# Editing a nanobody against acylphosphatase

The starting design is a 117-residue nanobody that sits against a helix and a neighbouring strand of its target, an acylphosphatase from Hyphomicrobiales.

Target sequence: MSSKLATRLLIRGRVQSVGYRAWFAAEAERRRLTGWVRNRRDGSVEALILAPAETLHDLIEASRSGPPAARVTEVAFSEEDVQESEAGPGFDVRPTA

Starting nanobody: QVQLQESGGGLVQPGGSLRLSCAASGSISSDLSFGWYRQAPGKQRELVAAIRSNGSGSYADSVKGRFTISRDNAKNTVYLQMNSLKPEDTAVYYCTALDFLRSGMYWGQGTQVTVSS

In silico complex, binder last:
């Protein structure tokens, strides 16, 4: 197994109960990305994605809008090294943390 | 804030080459990822190539083998070498940057590339 460069997104605003996670998962699956998305107890949405650089630029831009009912105020992103095994195959919607 | 300035666009015959440059200035972090988008008339904007701060690059399928992205970290400049150009490569090319320290995304104003006889 090799380590991979992952991107962590923290999305703030009116982003829960507006279909954001389902929207994000659909966007990630359309781009064949692996990773996950979840709600946070503080009201934000958190995602971890493994994406090539070209796809990353696209997804971050889209995340600033989100689905029609969302009102995104901030998309913070950072990178970190992860083991490929820490993101299972495909894209997952995880329980609230 | 980061400002991006593209250069190197122009008119070229099919099969020709161009090299685009994009210089970043302003409040630059050491952790920028650069990208090149293009937009042809009447089409949606598409990502062409991108490169991480460590030099790792990736490409859209439509340009693999013909285009090469590279960067000079000391000058905060990214390049797109475009070879074997085709009429369908005609577009405005935009430089973008992701700043992972400040979570910023920035766009240049674009440079026109026209591939025509």
């Amino acid at each position: 197994m090799s380590s991979k460069l992952a991107t962590r997104l923290l999305i703030r605003g009116r982003v829960q109960s507006v279909g954001y996670r389902a929207w994000f998962a659909a966007e990630a699956e359309r781009r064949r990305l692996t990773g996950w998305v979840r709600n946070r107890r503080d009201g934000s949405v958190e995602a971890l994605i493994l994406a090539p650089a070209e796809t990353l630029h696209d997804l971050i831009e889209a995340s600033r809008s989100g689905p029609p009912a969302a009102r995104v105020t901030e998309v913070a992103f950072s990178e970190e090294d992860v083991q490929e095994s820490e993101a299972g195959p495909g894209f997952d919607v995880r329980p609230t943390a | 804030q980061v400002q991006l300035q593209e250069s190197g666009g122009g008119l070229v015959q099919p099969g020709g080459s161009l090299r685009l440059s994009c210089a970043a200035s302003g409040s630059i972090s050491s952790d920028l990822s650069f990208g090149w988008y293009r937009q042809a008339p009447g089409k949606q904007r598409e990502l062409v190539a991108a490169i991480r701060s460590n030099g790792s690059g990736s490409y859209a399928d439509s340009v693999k083998g013909r285009f090469t992205i590279s960067r000079d970290n000391a000058k905060n400049t990214v390049y797109l070498q475009m070879n074997s150009l085709k009429p369908e490569d005609t577009a405005v090319y935009y430089c973008t940057a992701l700043d992972f320290l400040r979570s910023g995304m920035y766009w240049g104003q674009g440079t026109q590339v026209t591939v025509s006889s």

Residues are numbered sequentially along each chain, not by an antibody scheme. The binder's CDR2 loop lies by target A53 and E54, while its S33, Y37 and T96 gather around target H57. Its CDR3 loop reaches from this helix to the strand carrying target F77 and E79.

All structures and binding effects here are computed, not measured, and may be mistaken. Each round edits the template, meaning the best binder so far.

## 1. G35->N

Binder G35, in CDR1, only grazes target H57. Is G35->N predicted to give a stronger binder, a weaker binder or no change?

Result: A weaker binder. No reliable pose emerges, perhaps because a side chain has little room here.

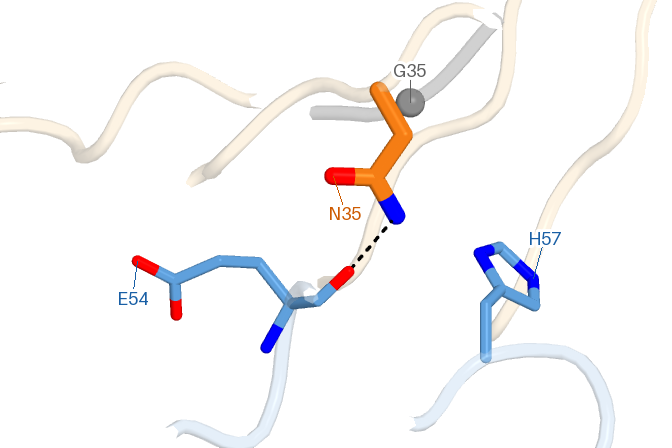
G35->N near target E54 and H57, with the old residue gray, the new one orange and target residues blue. Each close-up shows one of several predicted models, with close polar atoms joined by dashes; some don't hold up in repeat predictions, and the text doesn't count them.

## 2. S33->T and R52->F

Binder S33 hydrogen-bonds to target H57, and binder R52 rests on target A53 and forms a salt bridge with E79. Are S33->T and R52->F together likely to strengthen binding?

Result: No, they probably weaken it greatly. The variant cannot be placed with confidence, and this round cannot divide the blame.

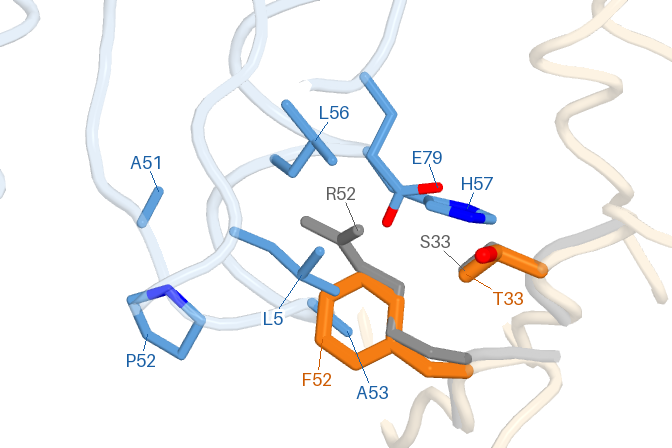
S33->T and R52->F with target L5, A53, H57, E79 and neighbours.

## 3. D31->R

Binder D31, in CDR1, lies near target E79, another negative charge. What happens to predicted binding with D31->R?

Result: It is roughly unchanged, so D31 stays. Arginine removes the like-charge pairing but hardly reaches E79, which may explain the lack of gain.

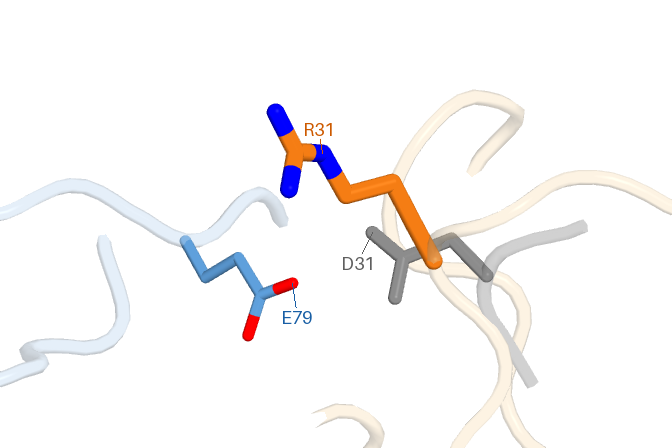
D31->R with target E79.

## 4. L98->Y and D99->Y

In CDR3, L98 nestles among target L56, H57, I60 and F77, while binder D99 just brushes F77. Is the variant with L98->Y and D99->Y a predicted improvement over the template?

Result: No, it is a large step backward, with no dependable pose. Tyrosine may be too bulky for the leucine's place, but either edit could be responsible.

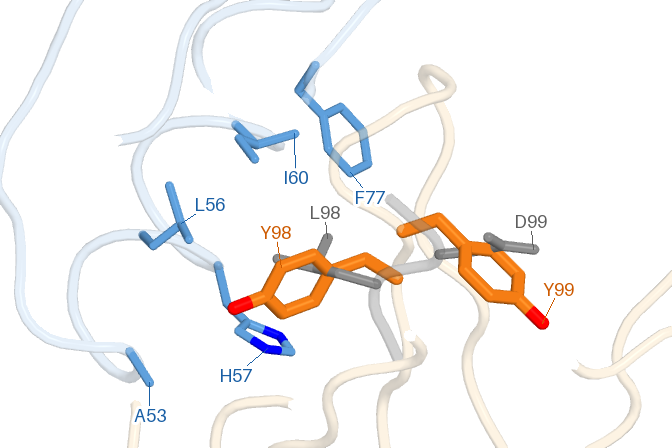
L98->Y and D99->Y laid onto the template's pose, with target A53, L56, H57, I60 and F77.

## 5. S58->G and M105->I

S58, in CDR2, hydrogen-bonds to the backbone of target E54, and M105, in CDR3, lies against target H57 and E61. What is the expected effect of S58->G with M105->I?

Result: They are expected to enhance binding, and both enter the template. Glycine gives up the hydrogen bond, while isoleucine meets target R64 and F77. A compact nonpolar side chain may suit that aromatic ring, though neither edit can be credited alone.

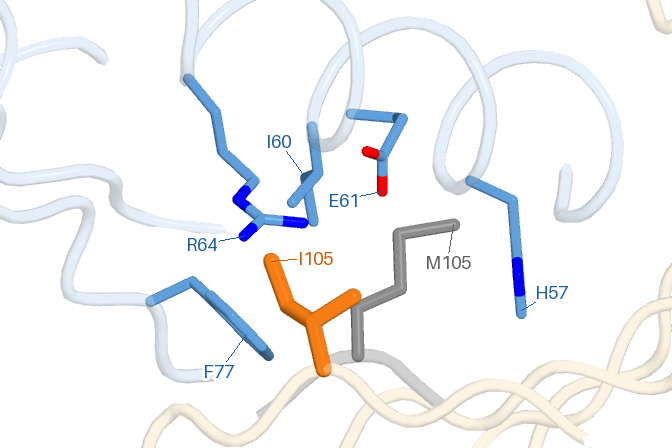
M105->I with target H57, I60, E61, R64 and F77.

## 6. A50->M

Binder A50, in CDR2, contacts target A53, E54 and H57. Should A50->M go forward?

Result: It is optional, as predicted binding seems unaffected, and the template keeps alanine. Methionine touches the same residues. Binder R52 gains a hydrogen bond to target T7 while binder F100 leaves target L56, changes that may cancel.

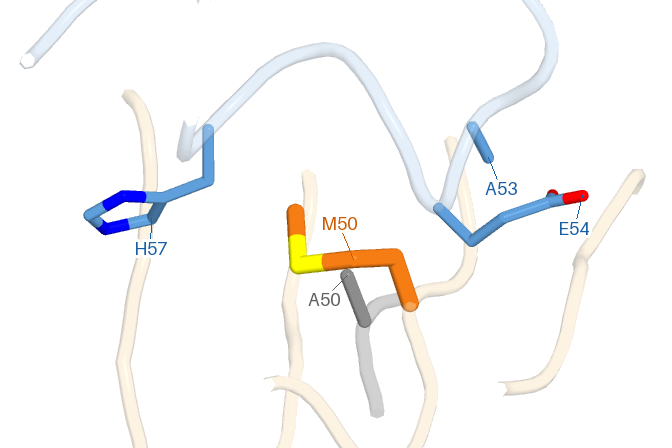
A50->M with target A53, E54 and H57.

## 7. F100->N and I105->Y

In CDR3, F100 covers target L56, F77, S78 and E79, and I105 meets target R64 and F77. Do F100->N and I105->Y make the predicted binding stronger, weaker or no different?

Result: Far weaker, and no trustworthy pose is found. Losing a broad nonpolar contact at 100 and adding bulk at 105 could both contribute.

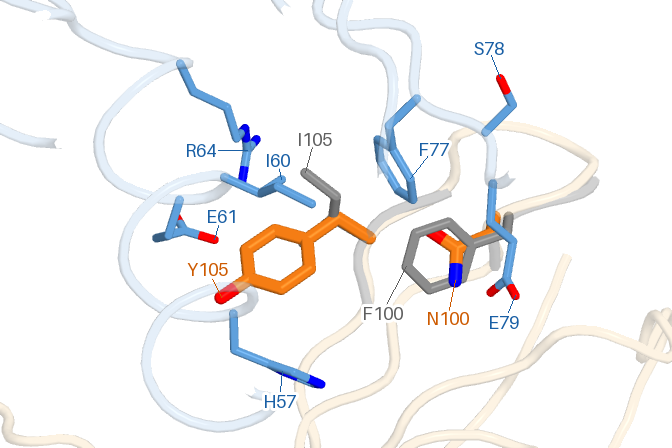
F100->N and I105->Y laid onto the template's pose, with target H57, R64, F77, E79 and neighbours.

## 8. F100->K

The ring of binder F100 spans from target L56 to the strand at F77 through E79. Is F100->K likely to strengthen binding?

Result: No, it probably weakens it. Lysine forms a salt bridge with target E79 but loses the ring's other partners, and the pose shifts. A charge pair seems a poor trade for packing across helix and strand.

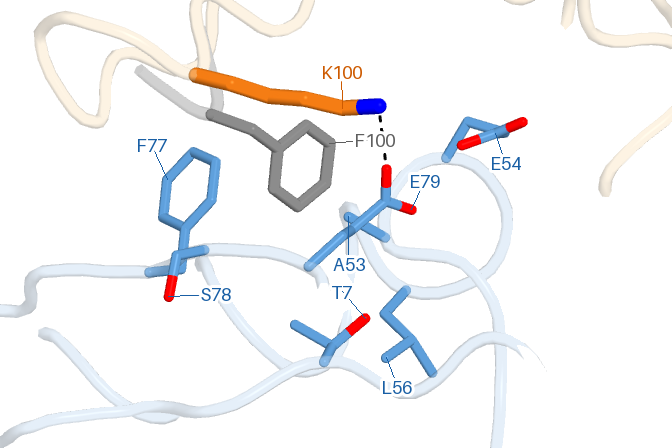
F100->K with target L56, F77, S78, E79 and neighbours.

## 9. G104->F

Binder G104, in CDR3, makes only glancing contact with target F77. What happens to modelled binding with G104->F?

Result: It gets weaker. The new ring also scarcely meets F77, so the contacts do not explain the loss. The loop may need glycine's flexibility.

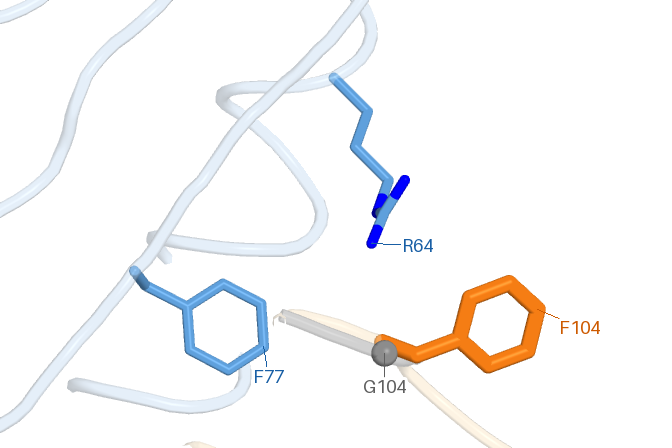
G104->F with target R64 and F77.

## 10. S56->D

Binder S56, in CDR2, skims target A53. Is the S56->D variant predicted to improve on the template?

Result: Yes, and it becomes the template. Aspartate also only skims A53, but binder R52 gains a hydrogen bond to target T7. The benefit may be indirect, through the positioning of the loop.

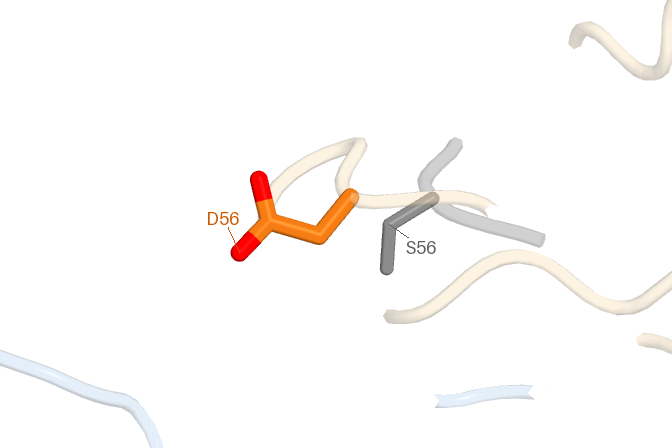
S56->D, with no target residue close enough to draw.

## 11. A50->V

In this template, binder A50 rests on target A53. What effect is expected from A50->V?

Result: It is expected to diminish binding. Valine adds contact with target E54, but binder L98 loses target L56. Since the larger methionine is tolerated in round 6, the trouble may be valine's branching next to the backbone rather than its size.

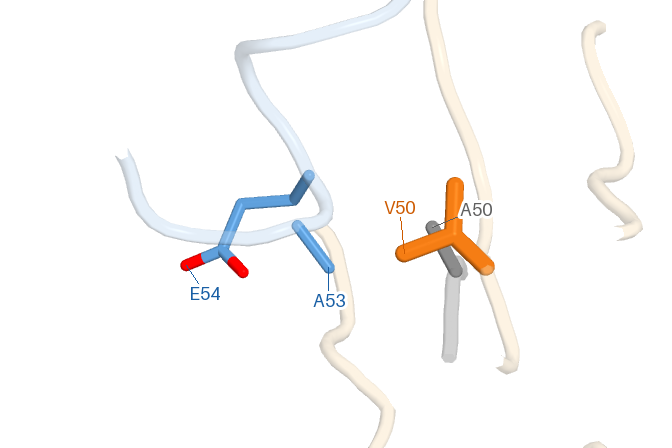
A50->V with target A53 and E54.

## 12. I105->W

Binder I105 now lies against target H57, E61 and F77. Should I105->W be carried forward?

Result: No, it seems to undermine predicted binding severely. Tryptophan contacts target E61 and R64 but leaves H57 and F77, and binder Y37 loses its packing against target H57 and D58. The large ring probably cannot fit where isoleucine does.

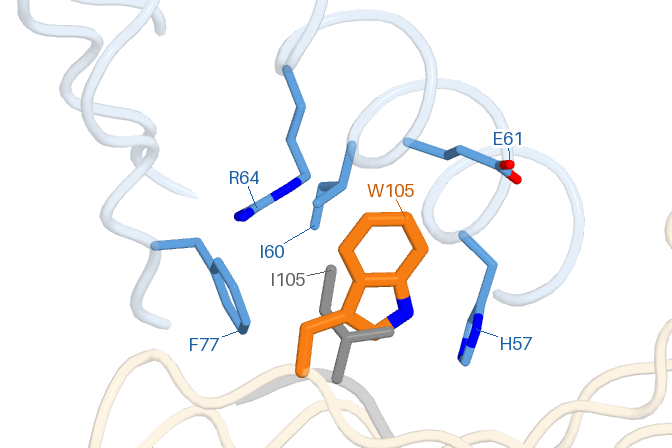
I105->W with target H57, I60, E61, R64 and F77.

## 13. I105->E

Binder I105 offers a nonpolar surface to target H57, E61 and F77. Does the prediction class I105->E as stronger, weaker or unchanged?

Result: Weaker. Glutamate forms a salt bridge with target R64 but sits near the negative E61 and loses F77. Repulsion and lost packing plausibly outweigh the bridge.

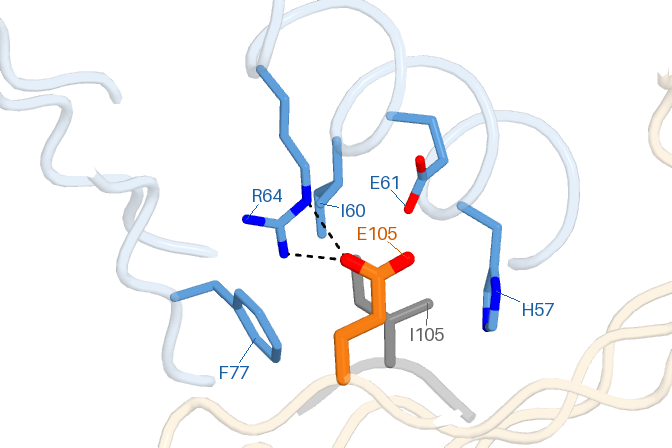
I105->E with target H57, I60, E61, R64 and F77.

## 14. D99->Y

Binder D99 has only marginal contact with target F77. Is D99->Y alone likely to strengthen binding?

Result: No, it probably weakens it greatly. Tyrosine stays just as marginal, and binder T96 loses its hydrogen bond to target H57. Aspartate may help shape CDR3, and this edit could be enough to explain round 4.

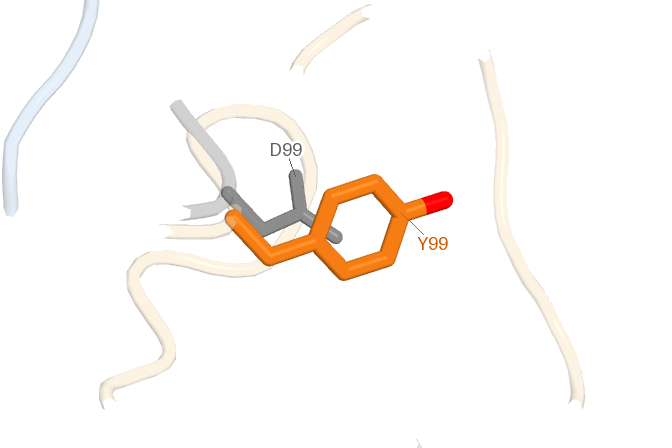
D99->Y, with no target residue near enough to show.

## 15. I105->D

Binder I105 still touches target H57, E61 and F77. What happens to computed binding with I105->D?

Result: It gets weaker. Like glutamate, aspartate pairs with target R64, lies close to E61 and gives up F77. Shortening the acid apparently leaves the same drawbacks.

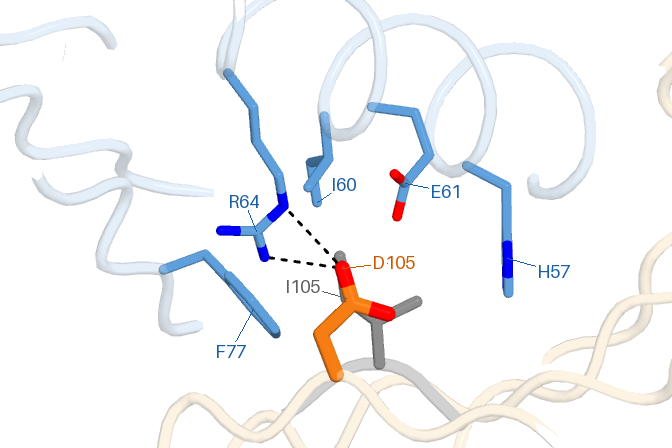
I105->D with target H57, I60, E61, R64 and F77.

## 16. I105->Y

Binder I105 links target H57 and E61 on the helix with F77 on the strand. Is I105->Y alone a predicted improvement?

Result: No, it is a large step backward. Tyrosine hydrogen-bonds to target E61 and leans on R64, but leaves H57 and F77, as tryptophan does. Large aromatics seem to fit poorly, which could also account for round 7.

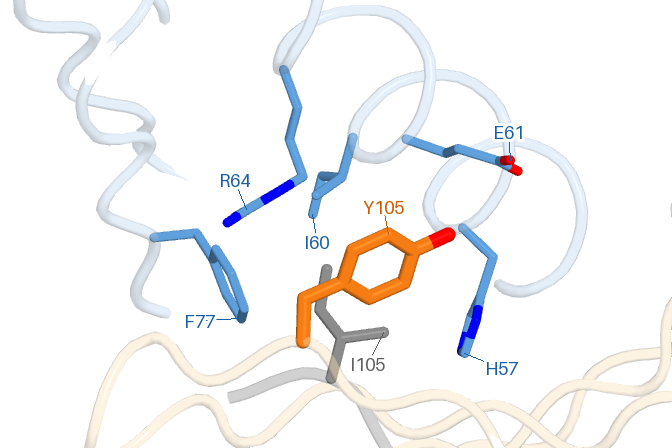
I105->Y with target H57, I60, E61, R64 and F77.

## 17. R52->F

Binder R52 contacts target L5, A53 and L56, hydrogen-bonds to T7 and the L5 backbone, and forms a salt bridge with E79. What is the expected effect of R52->F alone?

Result: It is expected to enhance binding, and it joins the template. Phenylalanine gives up the polar bonds and settles against target L5, P52, A53 and L56, a nonpolar patch that probably suits a ring better than a charge. This casts suspicion on S33->T in round 2, although the template has changed since then.

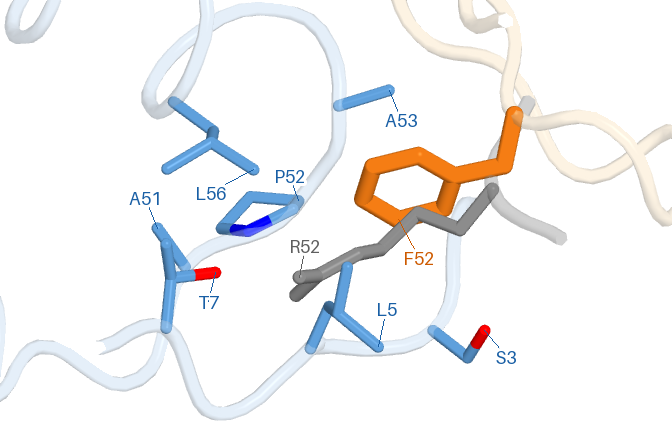
R52->F with target L5, P52, A53, L56 and neighbours.

## 18. F100->M

Binder F100 now touches target L5 as well as L56, F77, S78 and E79. Should F100->M be adopted?

Result: No, it seems to undermine modelled binding. Methionine keeps target L56, F77 and E79 but misses L5 and S78. Nonpolar character alone appears insufficient without the ring's broad face.

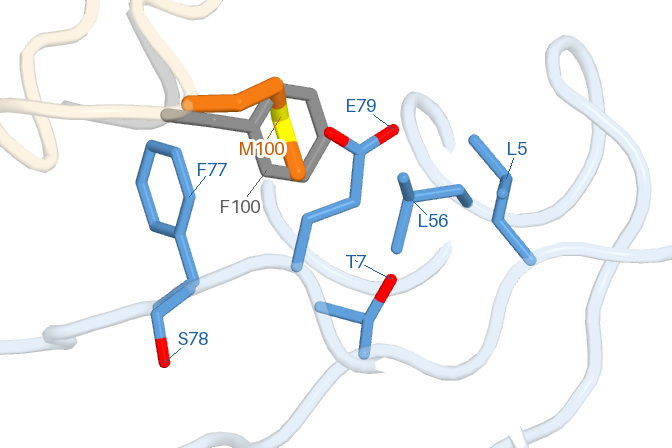
F100->M with target L5, T7, L56, F77, S78 and E79.

## 19. R102->Y

Binder R102, in CDR3, has no lasting contact with the target. Is R102->Y predicted to bind more strongly, more weakly or about the same?

Result: About the same, so R102 stays. Tyrosine finds no steady partner either, which probably explains why little changes.

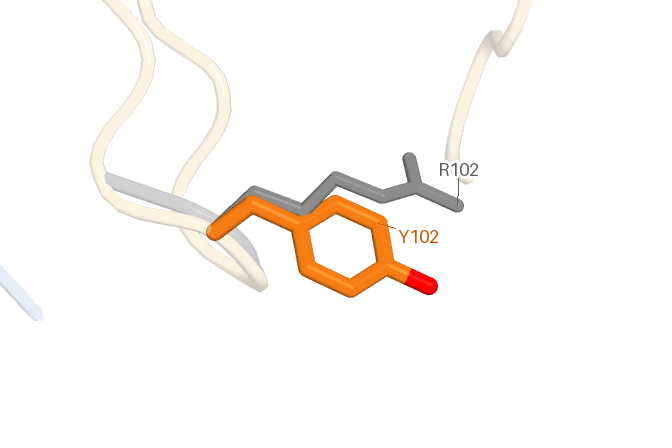
R102->Y, with no target residue close enough to appear.

## The final design

The best design overall carries R52->F, S56->D, S58->G and M105->I, and is predicted to bind far better than the start, with a confidently modelled interface.

Final nanobody: QVQLQESGGGLVQPGGSLRLSCAASGSISSDLSFGWYRQAPGKQRELVAAIFSNGDGGYADSVKGRFTISRDNAKNTVYLQMNSLKPEDTAVYYCTALDFLRSGIYWGQGTQVTVSS

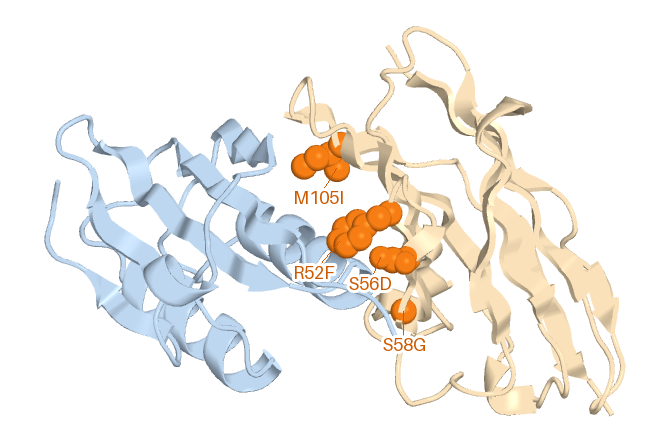
The final complex, with the target pale blue, the binder pale orange and side chains that differ from the start as orange spheres.

## What this target wants

The predictions favor well-fitted nonpolar side chains across the target's helix and strand. Phenylalanine at binder position 52 covers the patch around target L5 and L56, and another at 100 spans from that patch to the strand. Leucine at 98 and isoleucine at 105 both meet target F77.

Around this core, the modelled binder hydrogen-bonds through S33 and Y37 to target H57, through S103 to the backbone of target F77, and through D56 to target S3. The predictions also favor keeping binder G35, D99 and G104, although they hardly touch the target.

They argue against large aromatics or acids at binder position 105, valine at 50, and lysine or methionine at 100. At both 100 and 105, trading nonpolar packing for a salt bridge lowers predicted binding.